Edits to a minibinder against LGR4

The starting design is a 75-residue minibinder set against a protein annotated as the G protein-coupled receptor LGR4 from Uabimicrobium amorphum, possibly a single domain of it. All structures and binding changes here come from computational modelling, and none is measured.

Target: MYAKSLHNLQRLELADTNIGDKDLRHLANLPKLRTLILENTDITNGGLQHLVKLNNMESLSLKKTKVDNDALVYLRQFPRLEELHLKGTKITLETMYKIQEFAPRCKIKY

Starting design: MKKGIMATLTRTVSPDGTESQTLRIPPVTKEEYERIERELKNDPNVIQLPYHDPDVAPMTASERLAAILEEARRQ

The predicted pose of the binder on its target:
Amino acid sequence: MYAKSLHNLQRLELADTNIGDKDLRHLANLPKLRTLILENTDITNGGLQHLVKLNNMESLSLKKTKVDNDALVYLRQFPRLEELHLKGTKITLETMYKIQEFAPRCKIKY
Amino acid sequence: MKKGIMATLTRTVSPDGTESQTLRIPPVTKEEYERIERELKNDPNVIQLPYHDPDVAPMTASERLAAILEEARRQ
């Protein structure tokens, strides 16, 4: 009986909400989460630290968030990442290529 | 036109019998919420959580997310 735990939650769409970094603490115990959409929120690099224990993450959208090149330290910690959306962030093309080097199978939408 | 917060929790069963959940929290106007409510009224796989109207009960983004997650956990 797990209706109260969200233990089967695989997809969470939070686009266009005004959530910030500390709000992501609520997501730390979603063990099956594969897809997280944070487009157009107030997330910065520091928010990503709350997500690094989500080991099943396959798709992450950070479009139009405040993340920049310093997000690299957290983005490398997602072992199953297959898709990453970075359009509208402060991440430079040079950093995008660095991400591609450690995640060669990840489709980066830049 | 002010947009409030709606949340839907959708239960999906994959062909192999695996259950999963999707939680969507889009900003919507009250009119959009009511239209969606009518469309989803009898769908047994979708739970639509109560509309959070910013004009009636202003909440910080943090308070809204926490409340939605708590309500979804009760479903």

The binder's second strand runs alongside the target's strand at Arg11 to Glu13, joined by backbone hydrogen bonds. From it, binder Leu23 rests on target Leu9 and Leu12, and binder Arg24 forms a salt bridge with target Glu13. The binder's second helix stretches from target Asn18 and Ile19, past the helical Asp23 and His26, to the loop at Ser5 and Leu6. Every edit is in the binder, and each mutant is made from and compared with the working design, the best so far.

Mutant 1. Arg73 to Gln changes a second-helix residue that lies against target Ser5 and Leu6. Predicted binding is about the same. Gln keeps the Ser5 contact and gives up Leu6, suggesting that neither that contact nor the positive charge matters much here. Arg73 stays.

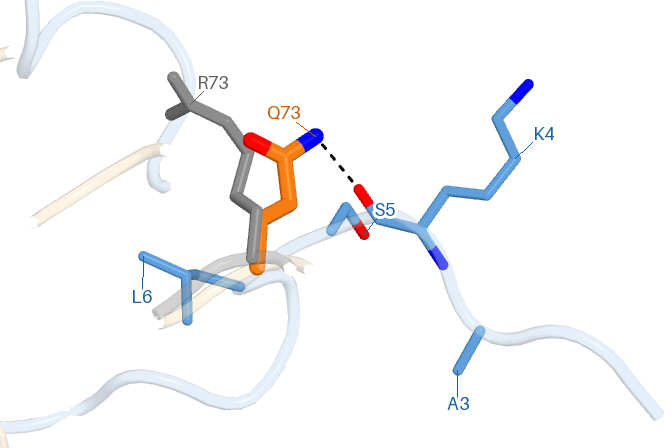
Arg73 to Gln near target Ser5 and Leu6, with the old side chain gray, the new one orange and target residues blue. Throughout, dashed lines are the polar contacts of just the one model drawn; only those that persist from model to model count as bonds in the text.

Mutant 2. Glu19 to Tyr alters a second-strand residue that only grazes target Asn8. The modelled interaction is essentially unchanged. The ring lies more fully against Asn8, but covering this polar loop residue seems to earn little. The edit is not kept.

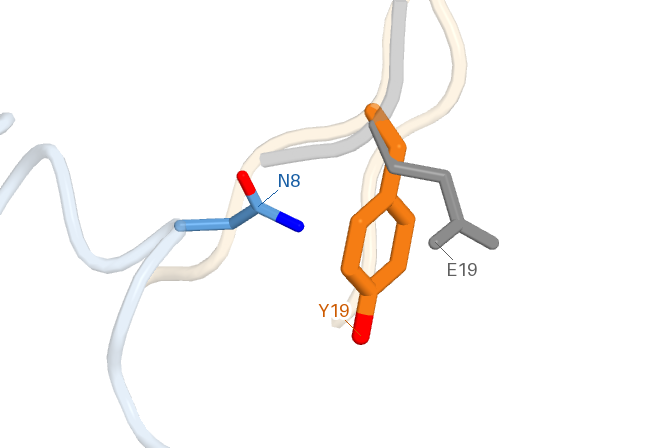
Glu19 to Tyr beside target Asn8.

Mutant 3. Pro26 to Gly replaces a second-strand residue with no lasting contact with the target. The predicted effect is strongly positive. Gly only brushes target Ala15 and Thr17, too little to explain the gain. Proline restricts the backbone and lacks an amide hydrogen, so removing it may let the strand settle better against the target. This becomes the working design.

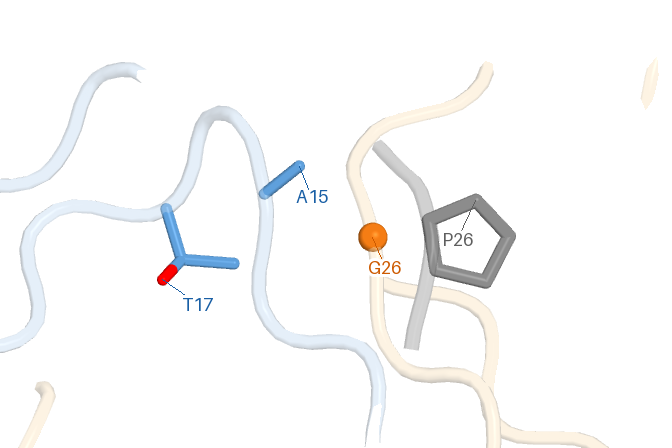
Pro26 to Gly near target Ala15 and Thr17.

Mutant 4. Ala72 to Leu enlarges a helix residue that sits against target Leu6. The mutant is predicted to bind more weakly. Leu still meets Leu6, while elsewhere binder Leu65 trades target Asp23 for Leu14 and binder Ile47 reaches target Tyr2. The extra bulk may shift the helix in this design, though the contacts give no clear cause. Ala72 stays.

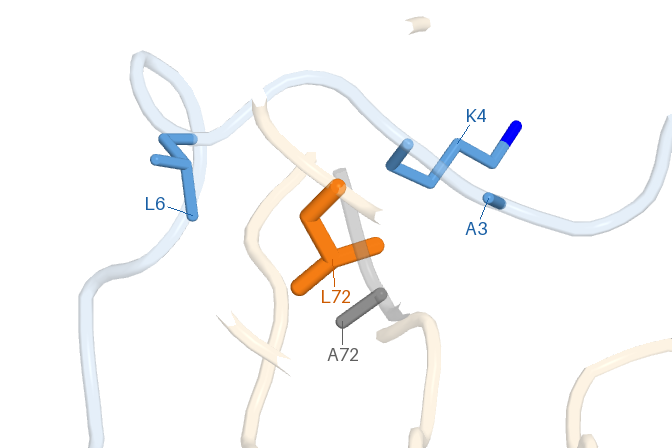
Ala72 to Leu near target Ala3, Lys4 and Leu6.

Mutant 5. Leu23 to Trp changes the strand residue that rests on target Leu12 and shares backbone hydrogen bonds with target Arg11 and Glu13. The modelled interaction gets much weaker. The hydrogen bonds survive, but Trp lies against target Leu6 and Leu9 instead of Leu12, and the binder's helix loses contacts at Leu65, Ala66 and Arg73. The indole is probably too large for this space and displaces the helix. Leu23 is retained.

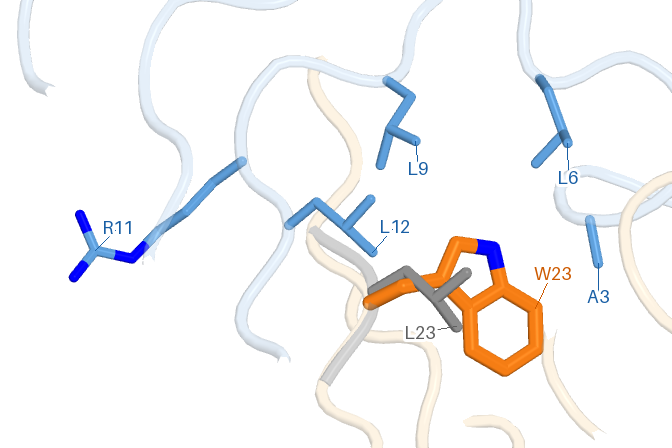
Leu23 to Trp among target Leu6, Leu9, Arg11 and Leu12.

Mutant 6. Ser62 to Phe replaces a residue early in the second helix that hydrogen-bonds to target Asp23. The edit is predicted to destabilize the complex greatly. Phe spreads over target Ile19, Asp23 and His26 but cannot make the hydrogen bond. Binder Leu65 loses target Ile19, and binder Gln21 loses its backbone bond to target Asn8. A bulky nonpolar ring is likely a poor neighbor for a carboxylate that had a polar partner. The edit is dropped.

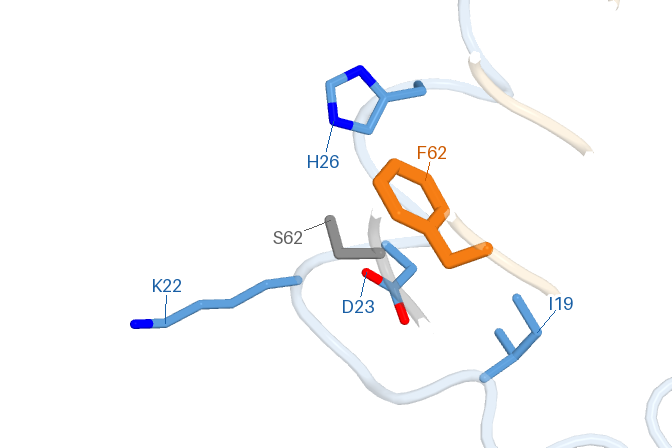
Ser62 to Phe beside target Ile19, Lys22, Asp23 and His26.

Mutant 7. Ser62 to Ile puts a branched aliphatic side chain in place of the same partner of target Asp23. Here the predicted effect is negative. Ile touches the same target residues as Phe and also forfeits the hydrogen bond, while binder Leu65 slips off target Ile19 and Asp23. The milder loss fits its smaller size, and both results suggest the site prefers something small and polar. Ser62 stays.

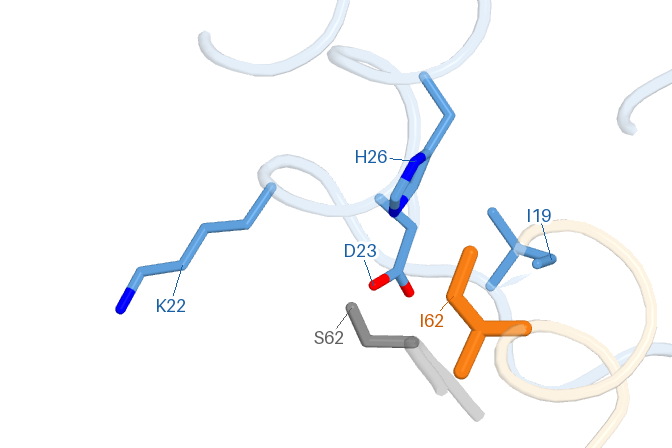
Ser62 to Ile beside target Ile19, Lys22, Asp23 and His26.

Mutant 8. His52 to Gln, Leu65 to Phe and Ala66 to Pro come together. His52 is in a loop with no regular target contact, while in the helix Leu65 touches target Ile19, Asp23 and His26, and Ala66 touches His26. The mutant is predicted to bind more tightly. Phe65 keeps the leucine's partners and extends to target Leu14 and Leu27, Pro66 stays against His26, and Gln52 remains clear of the target. Fuller hydrophobic packing or a change in the binder's shape could be responsible, and this mutant cannot tell them apart. All three edits enter the working design.

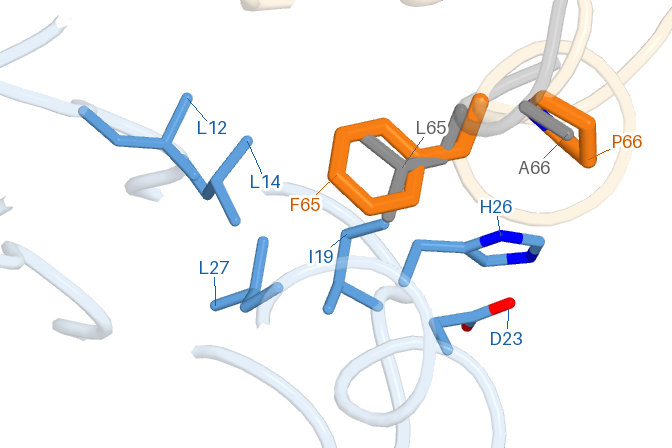
Leu65 to Phe and Ala66 to Pro near target Leu14, Ile19, Asp23, His26 and Leu27.

Mutant 9. Glu19 to Ala trims the side chain that skims target Asn8. Predicted binding holds level. Ala is just as marginally in touch with Asn8, so the acidic group appears to contribute little. The working design is unchanged.

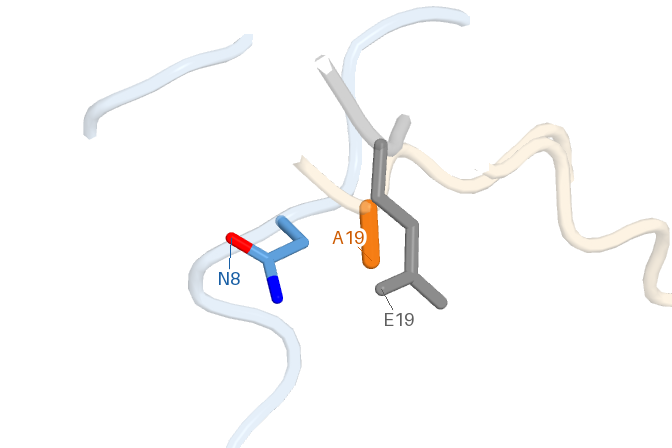
Glu19 to Ala beside target Asn8.

Mutant 10. Leu69 to Phe enlarges a helix residue that leans on target His26. The modelled interaction gets weaker. Phe adds contacts with target Leu6, Leu27 and Leu30, but binder Leu23 loses target Leu9. The ring may crowd the hydrophobic patch that the helix shares with the strand, costing more than it gains. Leu69 stays.

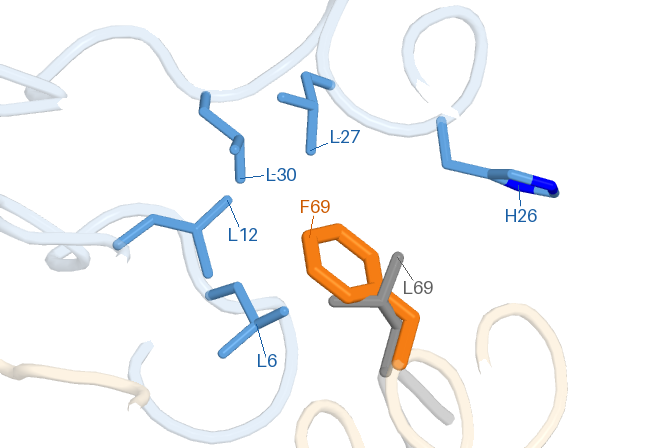
Leu69 to Phe among target Leu6, His26, Leu27 and Leu30.

Mutant 11. Phe65 to Leu reverses an earlier edit, at a residue touching target Leu14, Ile19, Asp23, His26 and Leu27. The predicted effect is neutral. Leu lets go of Leu14 and Leu27 at no evident cost. This suggests that the gain in mutant 8 owes more to Gln52, Pro66 or both than to the ring's longer reach. The working design keeps Phe65.

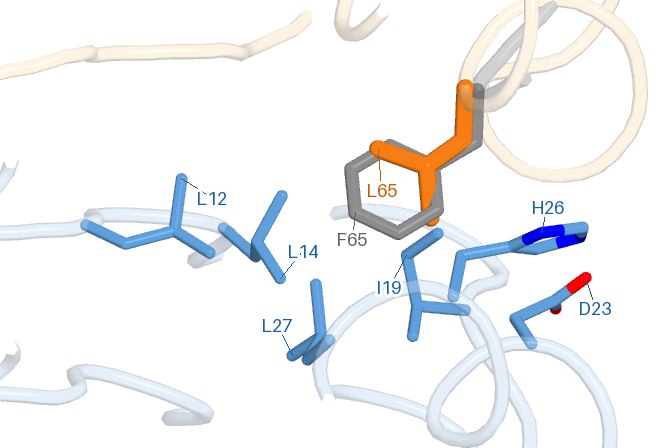
Phe65 to Leu near target Leu14, Ile19, Asp23, His26 and Leu27.

Mutant 12. Glu19 to Leu places a hydrophobic side chain where Glu makes glancing contact with target Asn8. The mutant is predicted to bind about as tightly as before. Leu also only skims Asn8. With Tyr, Ala and Leu all neutral, the position looks peripheral to the interface. Glu19 stays.

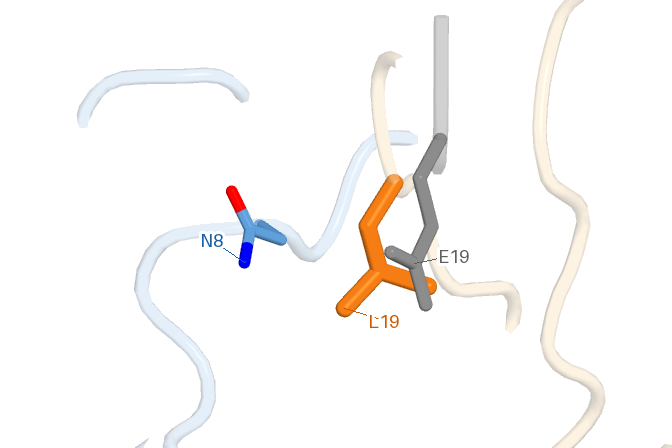
Glu19 to Leu beside target Asn8.

Mutant 13. Arg24 to Lys, Ala72 to Leu and Arg73 to Met are combined. Arg24 forms the salt bridge with target Glu13, and the other two residues touch target Leu6. The modelled interaction shows no real change. Lys24 lies against Glu13 without the salt bridge, Leu72 and Met73 both meet Leu6, and binder Gln21 gains hydrogen bonds to the target backbone at Ser5 and Leu9. Leu72 was unfavorable alone in mutant 4, so either its companions offset it or the updated design tolerates it. None of these edits is kept.

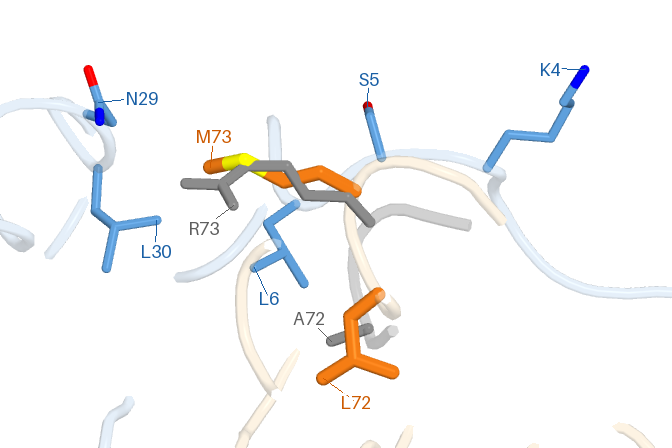
Arg73 to Met and Ala72 to Leu near target Ser5, Leu6, Asn29 and Leu30.

Mutant 14. Leu23 to Glu brings a charge to the strand residue resting on target Leu9 and Leu12. The predicted effect is strongly negative. Glu keeps those neighbors and the backbone hydrogen bonds, though binder Ala72 loses target Leu6. Burying a carboxylate among leucines probably costs it water without supplying a polar partner. Taken with the Trp result, this suggests that both size and hydrophobicity matter. Leu23 stays.

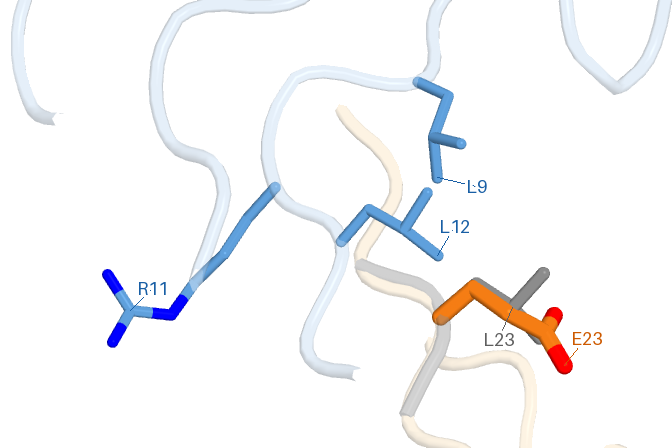
Leu23 to Glu beside target Leu9, Arg11 and Leu12.

Mutant 15. Thr60 to Asn, Ser62 to Tyr and Ala72 to Val are made together. Thr60, in the loop before the helix, hydrogen-bonds to target Asn18. Ser62 bonds to Asn18 through the backbone and also to target Asp23, and Ala72 touches target Leu6. The mutant is predicted to bind far more weakly. Those hydrogen bonds all disappear: Asn60 only brushes Asn18, and Tyr62 lies against target Lys22 and Asp23. Val72 is almost out of touch with Leu6. The loss fits the earlier results for bulk at binder position 62, but no single edit can be blamed. The set is dropped.

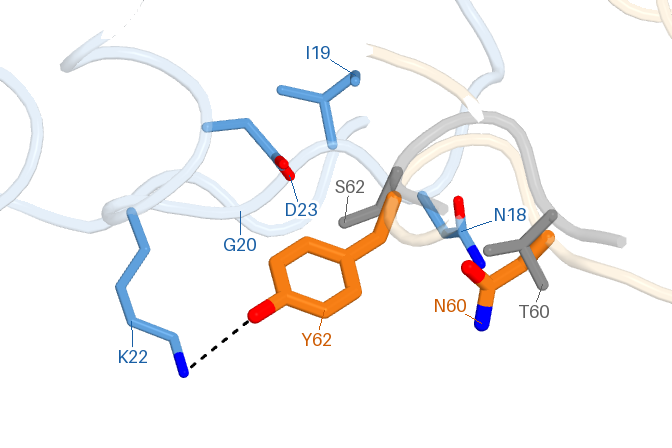
Ser62 to Tyr and Thr60 to Asn near target Asn18, Lys22 and Asp23.

Mutant 16. Thr60 to Ile comes with Arg73 to Asn and Arg74 to Tyr. Thr60 hydrogen-bonds to target Asn18, Arg73 touches target Leu6, and Arg74 has no persistent partner on the target. Together the edits are predicted to destabilize the complex markedly. Ile60 stays against Asn18 without the hydrogen bond, Asn73 bonds to the backbone of Leu6, and Tyr74 grazes target Ala3. Losing the Thr60 hydroxyl, as in mutant 15, is a plausible cause, although it is not isolated. The working design stands.

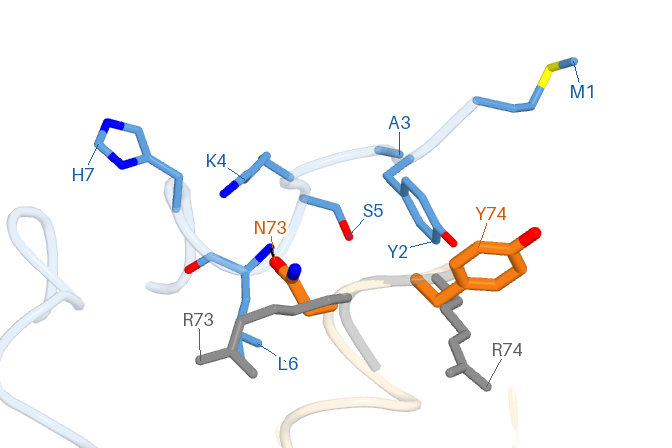
Arg73 to Asn and Arg74 to Tyr near target Ala3, Ser5 and Leu6.

Mutant 17. Leu23 to Met, Arg24 to Ala and Leu69 to Arg change residues that meet, in turn, target Leu9 and Leu12, target Glu13, and target His26. The modelled interaction gets far weaker. Met23 trades Leu9 for target Leu6, Ala24 cannot form the salt bridge, and Arg69 touches Leu6 and bonds to the backbone of His26. Binder Thr60 and Ala61 also lose their hydrogen bonds to target Asn18. A charge beside the hydrophobic patch, the missing salt bridge and the loosened helix start could each contribute. None of the edits is carried forward.

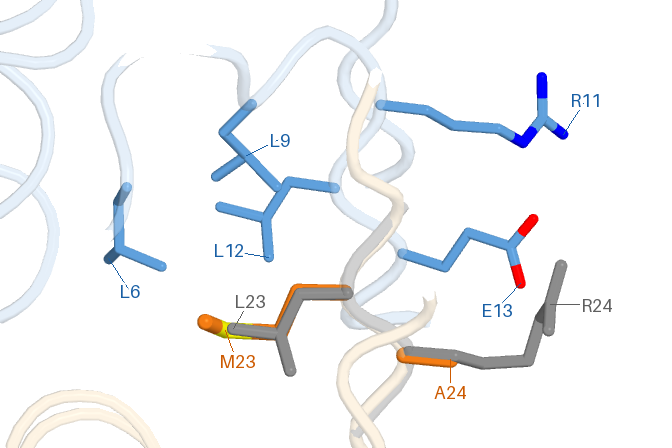
Leu23 to Met and Arg24 to Ala near target Leu6, Leu9, Leu12 and Glu13.

Mutant 18. Gln48 to Phe changes a residue in the binder's third strand that makes no sustained contact with the target. The mutant is predicted to bind more tightly. Phe also stays clear of the target, so the contacts do not explain the gain. An aromatic residue, well suited to strands, may steady the binder's own fold. The edit joins the working design.

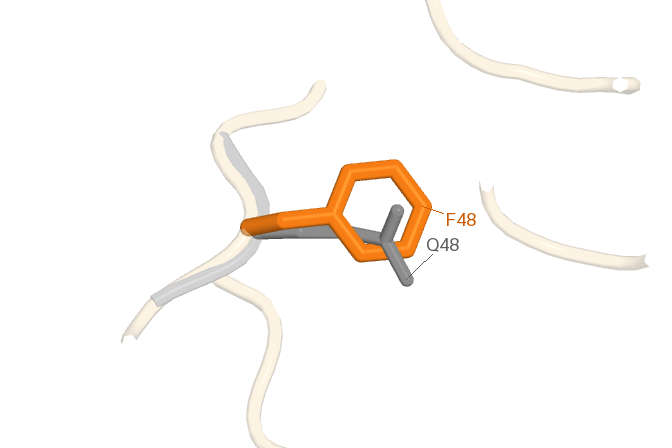
Gln48 to Phe, with no target residue close enough to be drawn.

Mutant 18 is the best design overall, carrying Pro26 to Gly, Gln48 to Phe, His52 to Gln, Leu65 to Phe and Ala66 to Pro. It is predicted to bind far more tightly than the starting design, and its interface is modelled with confidence.

Final design: MKKGIMATLTRTVSPDGTESQTLRIGPVTKEEYERIERELKNDPNVIFLPYQDPDVAPMTASERFPAILEEARRQ

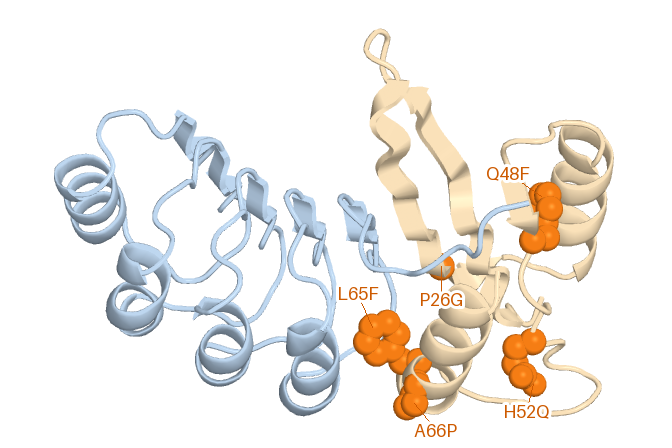
The whole final complex, with the target pale blue, the binder pale orange and the side chains that differ from the start as orange spheres.

Against this target, the predictions favor a strand paired through its backbone with target Arg11 to Glu13, and a helix lying from target Asn18 across His26 to Leu6. On the binder's strand, position 23 wants a medium hydrophobic side chain, Leu, facing target Leu9 and Leu12, and Trp and Glu are to be avoided. Arg24 supplies a salt bridge to target Glu13, though its worth is never isolated. Gly is strongly preferred to Pro at binder position 26, while position 19 accepts every residue tried.

At the start of the binder's helix, the predictions favor small hydroxyl side chains: Ser62 for target Asp23 and, less certainly, Thr60 for target Asn18. Every larger replacement of Ser62 comes with weaker predicted binding. Further along the binder, position 65 takes Leu or Phe, position 69 prefers Leu to Phe, Ala is the safest choice at 72, and 73 tolerates Gln. Phe48 and the pairing of Gln52 with Pro66 are worth keeping, although their contacts do not show why. Added bulk at the interface often brings new contacts without better predicted binding, especially where it removes a hydrogen bond or crowds the target's leucines.